# Designing an antibody Fv against an Alienimonas 2Fe-2S ferredoxin

The target ferredoxin: MSESDDLDPKSAKKRDAAAKKAAKLRLTDAAVTVVLCADAKEAGCASASEMKASWKALRNLAKRSEKKGVRIAAVKSACVDVCKFGPLAQVHSARTAATGHGGGAWYGGCDPDTLERILAAHTEGGPEPSECRLDGGALADPDGVIDERARSDEEE

The starting Fv, numbered sequentially along each chain: VH: EVQLVESGGGVVQPGRSLRLSCAASEFTYINSGIHWVRQAPGKGLEWVALIFGITDLIYYADSVKGRFTISRDNSKNTLYLQMNSLRAEDTAVYYCARTVYIPDEGPLLREVWGQGTTVTVSS VL: EIVMTQSPAFMSATPGDKVNISCKASQDVYNYVNWYQQKPGEAAIFIIQEATILQPGISPRFSGSGYGTDFTLTINNIESEDAAYYFCLQWHDKSATFGGGTKVEIK

In silico complex, binder last:
Amino acid sequence: MSESDDLDPKSAKKRDAAAKKAAKLRLTDAAVTVVLCADAKEAGCASASEMKASWKALRNLAKRSEKKGVRIAAVKSACVDVCKFGPLAQVHSARTAATGHGGGAWYGGCDPDTLERILAAHTEGGPEPSECRLDGGALADPDGVIDERARSDEEE
Amino acid sequence: EVQLVESGGGVVQPGRSLRLSCAASEFTYINSGIHWVRQAPGKGLEWVALIFGITDLIYYADSVKGRFTISRDNSKNTLYLQMNSLRAEDTAVYYCARTVYIPDEGPLLREVWGQGTTVTVSS
Amino acid sequence: EIVMTQSPAFMSATPGDKVNISCKASQDVYNYVNWYQQKPGEAAIFIIQEATILQPGISPRFSGSGYGTDFTLTINNIESEDAAYYFCLQWHDKSATFGGGTKVEIK
């Protein structure tokens, strides 16, 4: 009849808890999604203290924004080894959709004050921190199709 | 639909102060950037200041930095522009405008302007 | 501060003409440039969002183009009701900056 059918009760509980958490992390009802590269395993992008401060700031801003009715999904990711201007953030919002750039907006040097400026721009409209912007809202070299527009041979 | 009404304009001497108000007709300034724009007689538009509703960020144009202060009173649905040390070049019609990306409406920016209030700075 | 240099300052056009108004940013503002129309004695009207997006209720005779530093507002088949001042605005940095404006007259 059923061969994979019964997880013991302890495993079934773990699966259900994980599924519930994963559903929350899918975040399809968030107005803004921020992926912050703030894992300081390697000392290449920013200090552990700086990364911790930025992650705390992002979480606090998301909480404040949710109290005012705008949900921000905050996700921490592993450090991207190719950039020395950390912490890095990738942001998806109505603003990035309006520009037609499917890769979102990318920022470096995302200290607490910079994150606040980014989130204000993406939740309320208005100026963003241009000195921290890494691209025009789409990174890229999707399989070489646009490699002449944004390509940098020195990007290592 | 939000309607914005500016008030508090008038005639003042150089060096004096004035406080402008921008009142919203429907609700608090939640999820809205509100900014002030001015236009001197016979001249173009000049952006003055911006306050955000979710964060506490405030930005000023260089021409007014240190002299003008933007603030809000959520209990009255009103935004203020305190203008100190007024100069002749501050003479203008002052507009407030609400600008926001609304999450449920896709990529479109919504922007509504008031009709303006006039400030004249002269001896 | 990002400077937006708008040209021409003034133009005169005949109904049916195609009109181009240029706006040049002193640094890269990506596509974060808005366009406004203002008739004398009135508040400005938002017509083009983020370089290219036509606002609802605005005639499809208006269009915008550009990315980076060079932006253009185009009015096709211009009509007498289009006589107005036109302004670009960059909205990318810590502040926003209007261009100097273009007065368009219709003969």
């Amino acid at each position: 009849m059923s061969e994979s059918d019964d997880l013991d009760p302890k495993s079934a509980k773990k699966r259900d808890a994980a599924a519930k958490k994963a559903a929350k992390l899918r975040l399809t009802d968030a107005a803004v999604t921020v992926v912050l590269c703030a894992d300081a395993k390697e000392a290449g992008c920013a200090s552990a203290s700086e990364m911790k401060a930025s992650w705390k700031a992002l979480r606090n801003l998301a909480k404040r924004s949710e109290k005012k009715g705008v949900r921000i999904a905050a996700v921490k990711s592993a450090c991207v080894d190719v950039c020395k201007f950390g912490p890095l953030a990738q942001v998806h919002s109505a603003r990035t959709a309006a520009t037609g750039h499917g890769g979102g907006a990318w920022y470096g040097g995302c200290d607490p004050d910079t994150l606040e400026r980014i989130l204000a721009a993406h939740t309320e409209g208005g100026p963003e921190p241009s000195e921290c912007r890494l691209d025009g809202g789409a990174l890229a070299d999707p399989d070489g199709v646009i490699d002449e527009r944004a390509r940098s041979d020195e990007e290592e | 639909e939000v309607q914005l009404v500016e008030s508090g304009g008038g005639v003042v001497q150089p060096g004096r102060s004035l406080r402008l108000s921008c009142a919203a007709s429907e609700f608090t300034y939640i999820n809205s950037g509100i900014h002030w724009v001015r236009q001197a007689p016979g001249k173009g538009l000049e952006w003055v200041a911006l306050i955000f509703g979710i964060t506490d960020l405030i930005y000023y144009a260089d021409s007014v930095k240190g002299r003008f202060t933007i603030s809000r009173d959520n209990s009255k649905n009103t935004l203020y522009l305190q203008m100190n040390s007024l100069r002749a070049e501050d003479t203008a019609v002052y507009y407030c405008a609400r600008t926001v990306y609304i999450p449920d409406e896709g990529p479109l920016l919504r922007e509504v302007w008031g009709q303006g209030t006039t400030v004249t700075v002269s001896s | 501060e990002i400077v937006m240099t708008q040209s021409p300052a003034f133009m005169s056009a005949t109904p049916g003409d195609k009109v181009n108004i240029s706006c040049k940013a002193s640094q890269d503002v990506y596509n974060y440039v808005n366009w406004y129309q203002q008739k004398p004695g009135e508040a400005a009207i938002f017509i083009i969002q983020e370089a290219t997006i036509l606002q609802p209720g605005i005639s499809p005779r208006f269009s915008g183009s550009g990315y980076g530093t060079d932006f253009t507002l185009t009015i096709n088949n211009i009509e007498s009701e289009d006589a107005a001042y036109y302004f670009c605005l960059q909205w990318h940095d810590k502040s926003a900056t209007f261009g100097g404006g273009t007065k368009v007259e219709i003969k």

All structures here are computed rather than measured, so every effect on binding is a prediction.

## CDR-H2 and the light-chain loops

Problem: In CDR-H2, heavy-chain Leu57 rests against the target's helical Glu116 and Arg117, and heavy-chain Tyr59 against its Pro127. What do L57Y and Y59E do together?

Solution: The pair is predicted to be very harmful, leaving no reliably placed complex. A bulkier ring may crowd the helix, or glutamate may suit proline poorly, but neither mutation is tested alone. The starting design remains the current lead, which changes only when a variant improves on it.

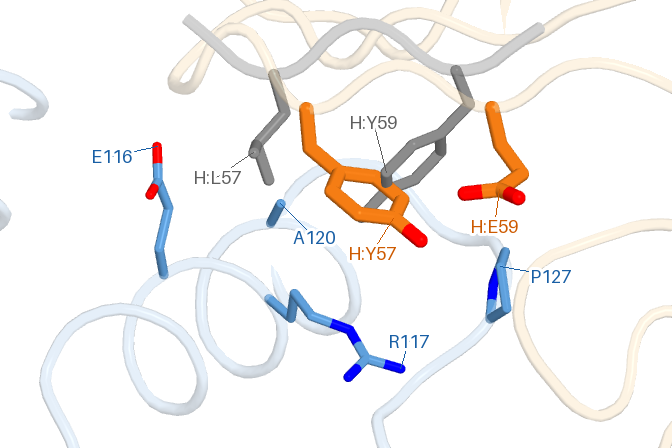
Heavy-chain L57Y and Y59E near target Glu116, Arg117 and Pro127, with old side chains gray, new ones orange and target residues blue. The close-ups each come from a single predicted structure, whose polar contacts are dashed; the description keeps to bonds found in a majority of the models.

Problem: Heavy-chain Gly53 hydrogen-bonds through its backbone to target Lys68 and Glu124, while light-chain Asn31 in CDR-L1 touches target Thr99. How does a variant with heavy-chain G53F and light-chain N31K fare?

Solution: It is predicted to be helpful and becomes the current lead. Phe53 keeps the backbone bonds, while Lys31 finds no lasting partner. The binder shifts: heavy-chain Phe52 reaches target Gly126, and heavy-chain Thr55 trades target Glu116 for Leu119 and a hydrogen bond to Glu124. Heavy-chain Leu57 and Tyr59 leave target Arg117 and Pro127, respectively. The new seating may explain the gain, though neither mutation can claim it alone.

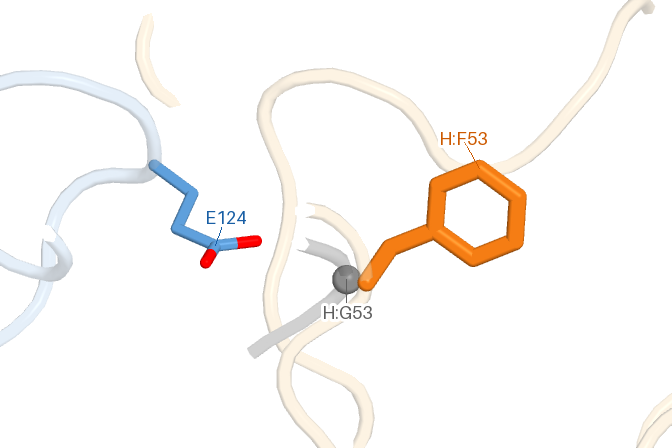
Heavy-chain G53F beside target Glu124.

Problem: Light-chain His92 in CDR-L3 only grazes target Arg117, Pro127 and Glu128. Does H92M matter?

Solution: The mutation is predicted to be harmless, with no gain either. Methionine brushes Pro127 and Glu128 just as lightly, suggesting that this side chain contributes little.

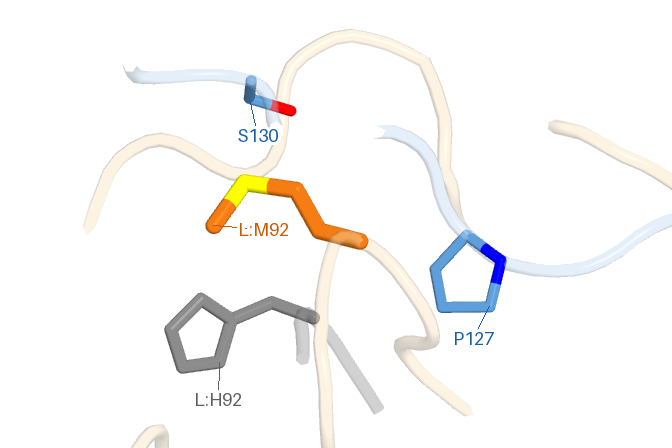
Light-chain H92M with target Pro127 and Ser130.

Problem: Heavy-chain Phe52 lies against target Ala120, Glu124 and Gly126, where a helix runs into a loop. What happens with F52H?

Solution: This mutation is predicted to be severely harmful, and the modelled binder has no dependable position. Alanine and glycine leave a shallow surface that a broad, nonpolar ring can cover. Histidine is probably too small and polar for that job.

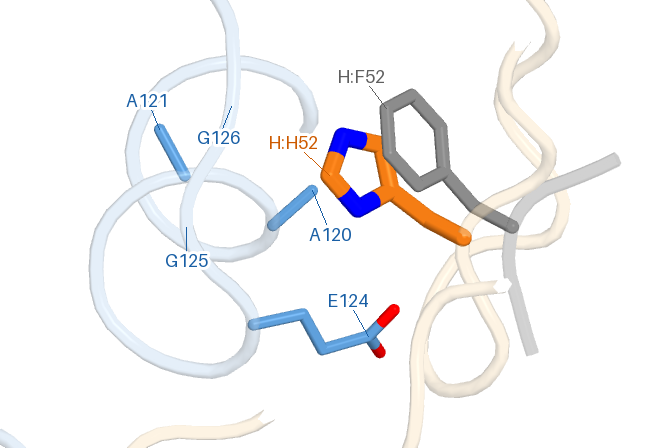
Heavy-chain F52H among target Ala120, Glu124 and Gly126.

## CDR-H3 and its neighboring loops

Problem: Heavy-chain Pro107 in CDR-H3 has no persistent contact with the target in the current lead. What might P107G do?

Solution: Glycine is predicted to be helpful, and this variant takes over as the current lead. Gly107 only skims target Arg95, but heavy-chain Tyr101 gains contact with target His122. There are costs: hydrogen bonds from Tyr101 to the Arg95 backbone and from the heavy-chain Ile54 backbone to target Lys68 disappear, and light-chain Lys31 nears the similarly charged Arg95. Removing proline's rigid ring may let the loop settle better.

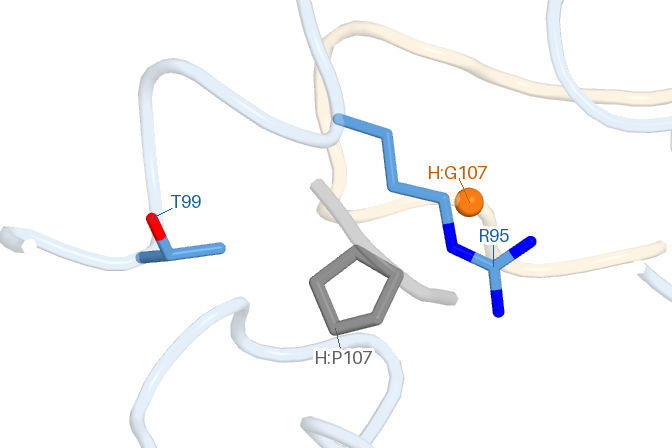
Heavy-chain P107G near target Arg95 and Thr99.

Problem: Heavy-chain Phe52 covers target Ala120, Glu124 and Gly126. In CDR-H3, Pro103 lightly touches target Ala94 and Arg95, and Gly106 brushes target Arg95, Asp141 and Pro142. What follows from heavy-chain F52P, P103T and G106E?

Solution: The combination is predicted to be highly harmful, yielding no trustworthy docking. Losing the phenyl ring is a plausible cause, given F52H, but the other mutations could also distort CDR-H3.

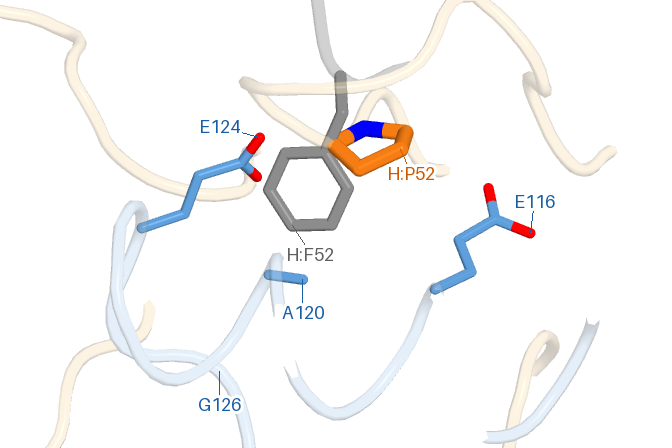
Heavy-chain F52P with target Ala120, Glu124 and Gly126.

Problem: Heavy-chain Thr55 touches target Leu119 and Ala120 and bonds to Glu124 through both backbone and side chain. Light-chain Tyr30 meets target Ser130 and Glu131, and light-chain His92 grazes target Arg117, Pro127 and Glu128. How do heavy-chain T55F and light-chain Y30N and H92L compare with the current lead?

Solution: Together they are predicted to be harmful. Phe55 spreads to target Leu61, Ser65 and Glu116 and bonds to Arg64 through its backbone, but gives up Glu124. Heavy-chain Phe52 loses target Ala120 and Gly126. Asn30 merely brushes target Ala138, and Leu92 stays peripheral. Extra nonpolar contact apparently cannot repay these losses, although the blame cannot be divided.

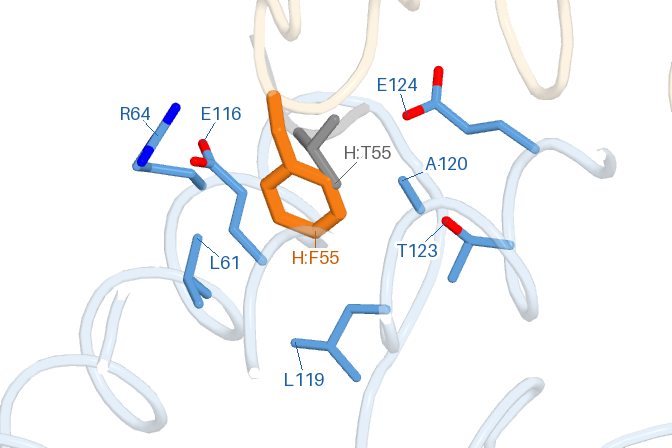
Heavy-chain T55F among target Leu61, Arg64, Leu119 and Glu124.

## Light-chain position 93 and the heavy-chain loops

Problem: Light-chain Asp93 in CDR-L3 forms a salt bridge with target Arg117. Heavy-chain Asn31 in CDR-H1 skims target Val70, Thr123 and Glu124, and heavy-chain Leu108 has no regular partner. What comes of light-chain D93Y with heavy-chain N31E and L108I?

Solution: This variant is predicted to be harmless, about level with the current lead. Tyr93 leans on Arg117 without a charge pair, while Glu31 and Ile108 hold no stable contacts. The ring might be compensating for the salt bridge, or the bridge might be worth little.

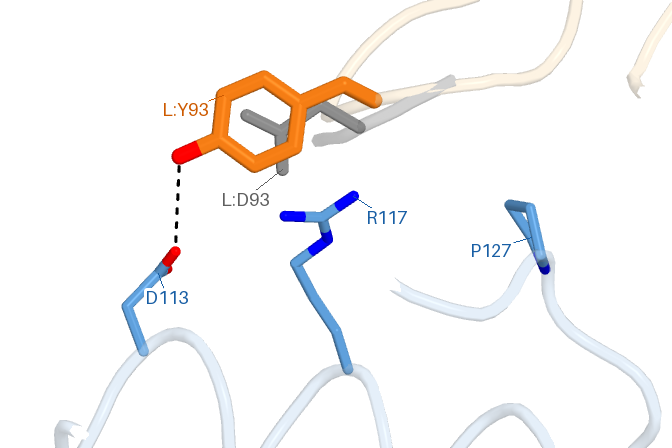
Light-chain D93Y near target Asp113, Arg117 and Pro127.

Problem: What if light-chain Asp93, still paired with target Arg117, is trimmed by D93A alone?

Solution: Alanine is predicted to be harmless too. It makes only glancing contact with Arg117 and Pro127, while heavy-chain Ile54 picks up target Thr123. The salt bridge seems dispensable, perhaps because water competes for both charges.

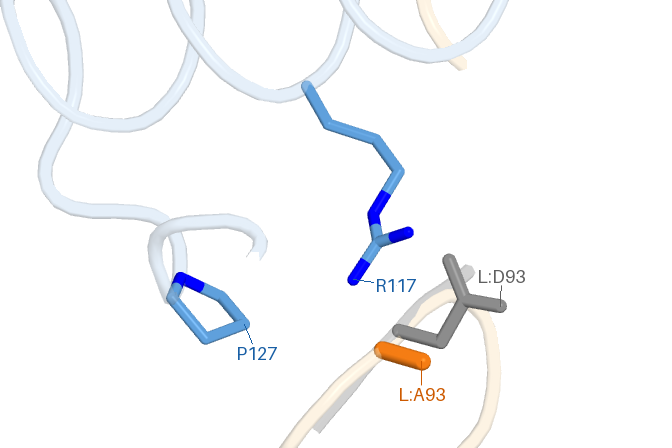
Light-chain D93A with target Arg117 and Pro127.

Problem: Heavy-chain Phe53 bonds through its backbone to target Lys68 and Glu124. Heavy-chain Ile54 also bonds to Glu124 and nestles against target Ser65 and Val70. What do heavy-chain F53Y and I54Q do alongside light-chain D93F, at the Arg117 salt bridge?

Solution: The set is predicted to be harmless but no better. Tyr53 adds side-chain contact with Lys68, and Phe93 rests on Arg117. Gln54 hydrogen-bonds to Ser65 and the Lys68 backbone while touching Val70 and Thr123. Both heavy-chain positions keep their backbone bonds, which may matter more than the added polar contacts.

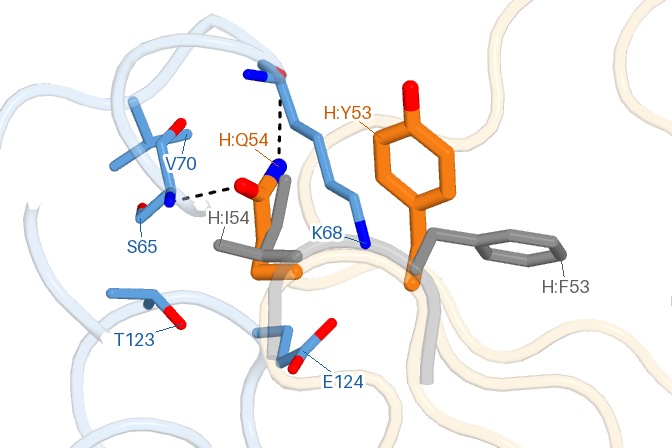
Heavy-chain I54Q and F53Y beside target Ser65, Lys68, Val70 and Glu124.

## CDR-H3 along the target's loops

Problem: Heavy-chain Pro103 has only faint contact with target Ala94 and Arg95. How does P103G fare?

Solution: It is predicted to be strongly harmful. Gly103 has no consistent contact, the binder moves, and heavy-chain Tyr101 loses target His122 and Thr123. This proline probably braces the loop that presents Tyr101, which would also fit the earlier variant containing P103T. A residue can matter even when it hardly meets the target.

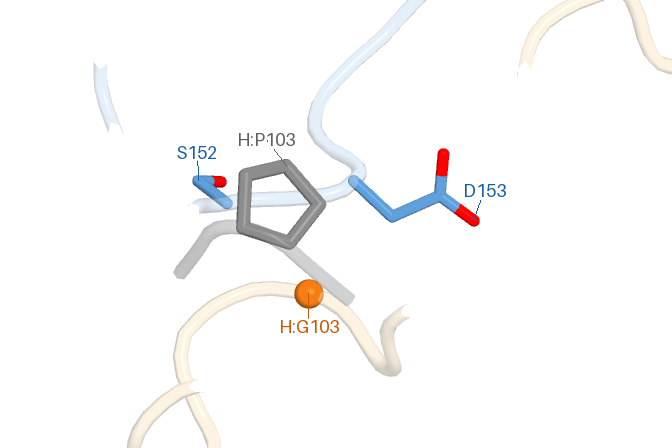
Heavy-chain P103G, with the old binder laid onto the new pose and target Ser152 and Asp153 drawn.

Problem: Heavy-chain Tyr101 lies along the target from His122 through Gly125. What is the effect of Y101W?

Solution: The larger ring is predicted to be harmful. Trp101 keeps Gly125 but exchanges His122, Thr123 and Glu124 for Ala94 and Arg95. Tyrosine's shape seems to match the helix end better.

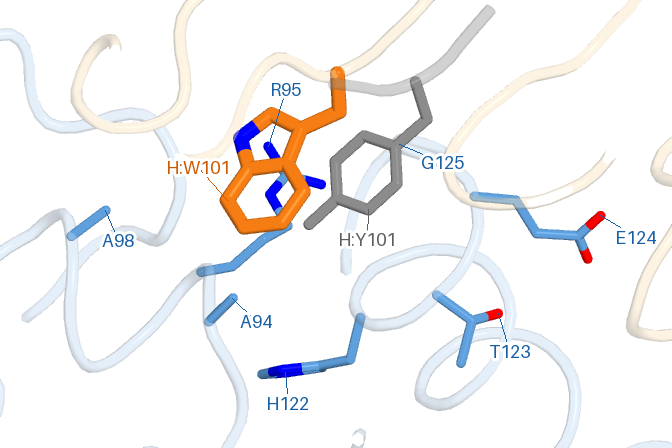
Heavy-chain Y101W with target Ala94, Arg95 and His122 through Gly125.

## CDR-L2, CDR-L3 and the heavy-chain loops

Problem: Light-chain Lys94 in CDR-L3 pairs its charge with target Asp113. What does K94N change?

Solution: Asparagine is predicted to be harmless, without improving anything overall. It just grazes target Arg117 and Pro127, while heavy-chain Phe53 gains contact with target Lys68. This salt bridge also appears optional.

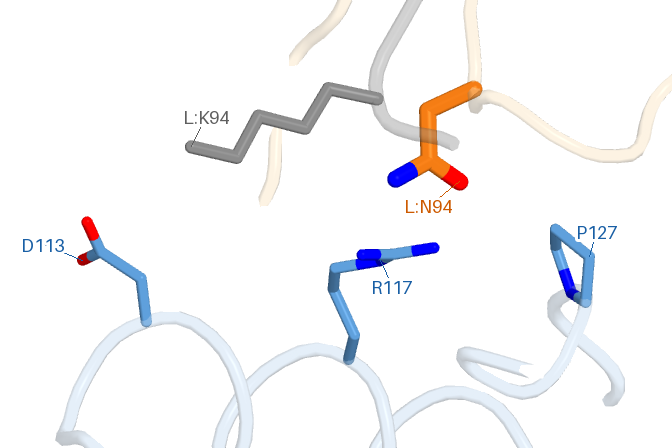
Light-chain K94N near target Asp113, Arg117 and Pro127.

Problem: Light-chain Ile53 in CDR-L2 touches Asp141 in a target loop. Does I53V make a difference?

Solution: The mutation is predicted to be neutral. The shorter valine no longer reliably reaches the target, so isoleucine's contact with the acidic residue probably adds little.

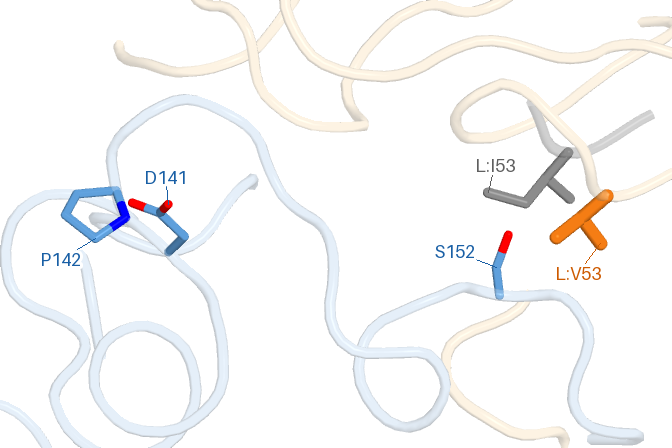
Light-chain I53V with target Asp141 and Pro142.

Problem: Light-chain Ile53 touches target Asp141, His92 skims target Arg117, Pro127 and Glu128, and Asp93 pairs with Arg117. What about light-chain I53T, H92G and D93S together?

Solution: This variant is predicted to be helpful and becomes the current lead. Thr53 meets target Pro142, while Gly92 and Ser93 only brush the Pro127 loop. Heavy-chain Phe52 gains Pro127, heavy-chain Ile54 regains its backbone bond to target Lys68, and heavy-chain Glu105 bonds backbone to backbone with target Asp143. Light-chain Tyr32 loses Pro127, and light-chain Lys94 loses target Asp113. Smaller side chains may let the heavy chain sit closer, but no single mutation can be credited.

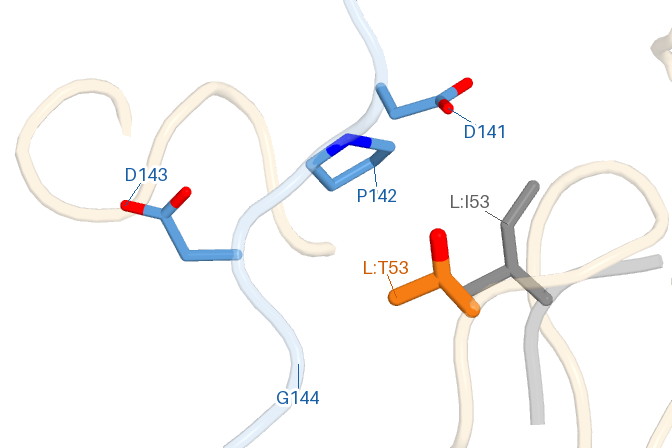
Light-chain I53T beside target Asp141, Pro142 and Asp143.

Problem: Heavy-chain Tyr101 now spans target Arg95 and His122 through Gly125, and light-chain Thr53 touches target Pro142. How do heavy-chain Y101Q and light-chain T53R fare?

Solution: The pair is predicted to be harmful. Gln101 hydrogen-bonds to the Thr123 backbone and keeps Glu124 and Gly125, but loses Arg95 and His122. Arg53 touches Asp141 without a salt bridge. Heavy-chain Phe52 slips off target Gly126 and Pro127, and heavy-chain Thr55 loses its backbone bond to Glu124. A need for tyrosine's shape would fit both this and Y101W, though Arg53 may contribute.

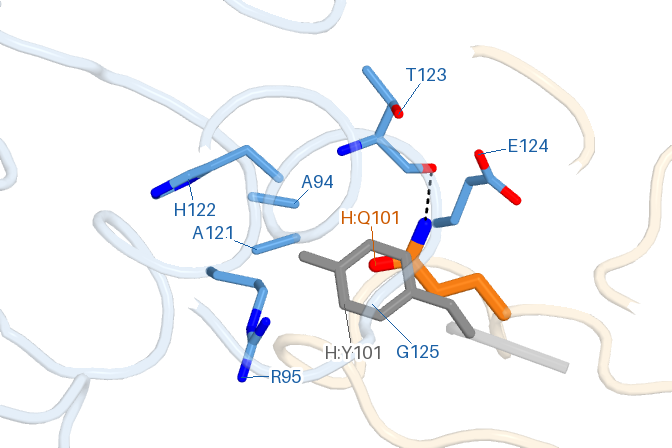
Heavy-chain Y101Q with target Arg95 and His122 through Gly125.

Problem: Heavy-chain Leu57 rests on target Glu116, heavy-chain Gly107 skims target Arg95 and Pro142, and light-chain Thr53 meets Pro142. What results from heavy-chain L57I and G107P with light-chain T53I?

Solution: These mutations are predicted to be harmful as a group. Ile57 keeps Glu116, but Pro107 and Ile53 form no lasting contacts. Light-chain Lys94 recovers target Asp113, while heavy-chain Ile54, Tyr101 and Glu105 lose target Lys68, His122 and Asp143, respectively. Restoring proline plausibly undoes the benefit of P107G, though it is not isolated here.

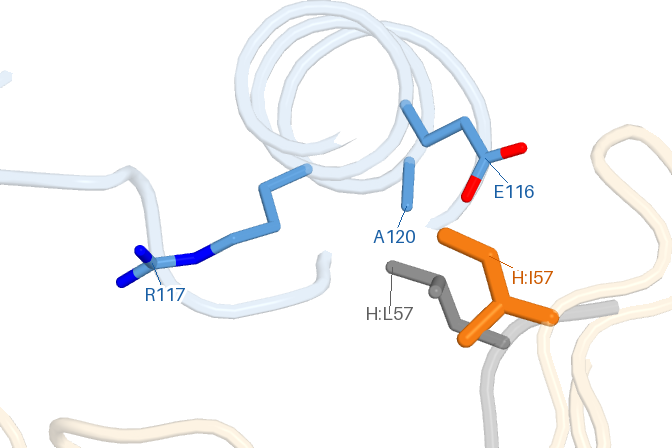
Heavy-chain L57I near target Glu116, Arg117 and Ala120.

## What the predictions favor

The best design carries heavy-chain G53F and P107G with light-chain N31K, I53T, H92G and D93S. It is predicted to be far better than the start, with moderate confidence in its modelled interface.

Its sequence: VH: EVQLVESGGGVVQPGRSLRLSCAASEFTYINSGIHWVRQAPGKGLEWVALIFFITDLIYYADSVKGRFTISRDNSKNTLYLQMNSLRAEDTAVYYCARTVYIPDEGGLLREVWGQGTTVTVSS VL: EIVMTQSPAFMSATPGDKVNISCKASQDVYKYVNWYQQKPGEAAIFIIQEATTLQPGISPRFSGSGYGTDFTLTINNIESEDAAYYFCLQWGSKSATFGGGTKVEIK

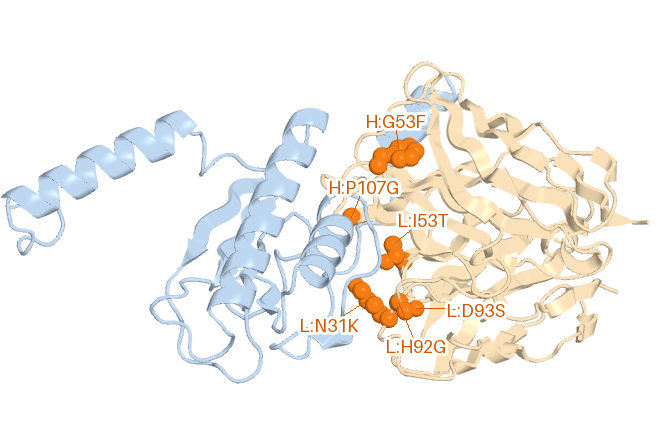
The whole final complex, with the target pale blue, the binder pale orange and side chains that differ from the start as orange spheres.

The predictions favor a binder centered on the target's helix end and loop from Ala120 to Pro127. Heavy-chain position 52 wants a nonpolar ring, and 101 does best with tyrosine. Heavy-chain 53 and 54 supply backbone bonds to target Lys68 and Glu124 and tolerate some side-chain change, while a small hydroxyl-bearing residue at 55 suits Glu124. In CDR-H3, they favor a rigid proline at 103 and a flexible glycine at 107.

On the light chain, small residues at 53, 92 and 93 are favored as a set, and the salt bridges from 93 and 94 look expendable. Light-chain Lys31 ends up paired with target Asp141, although its own contribution is untested.

The main things to avoid are replacing heavy-chain Phe52, Tyr101 or Pro103. Bulky rings at heavy-chain 55 or 57 also deserve caution, though they are tried only in combination.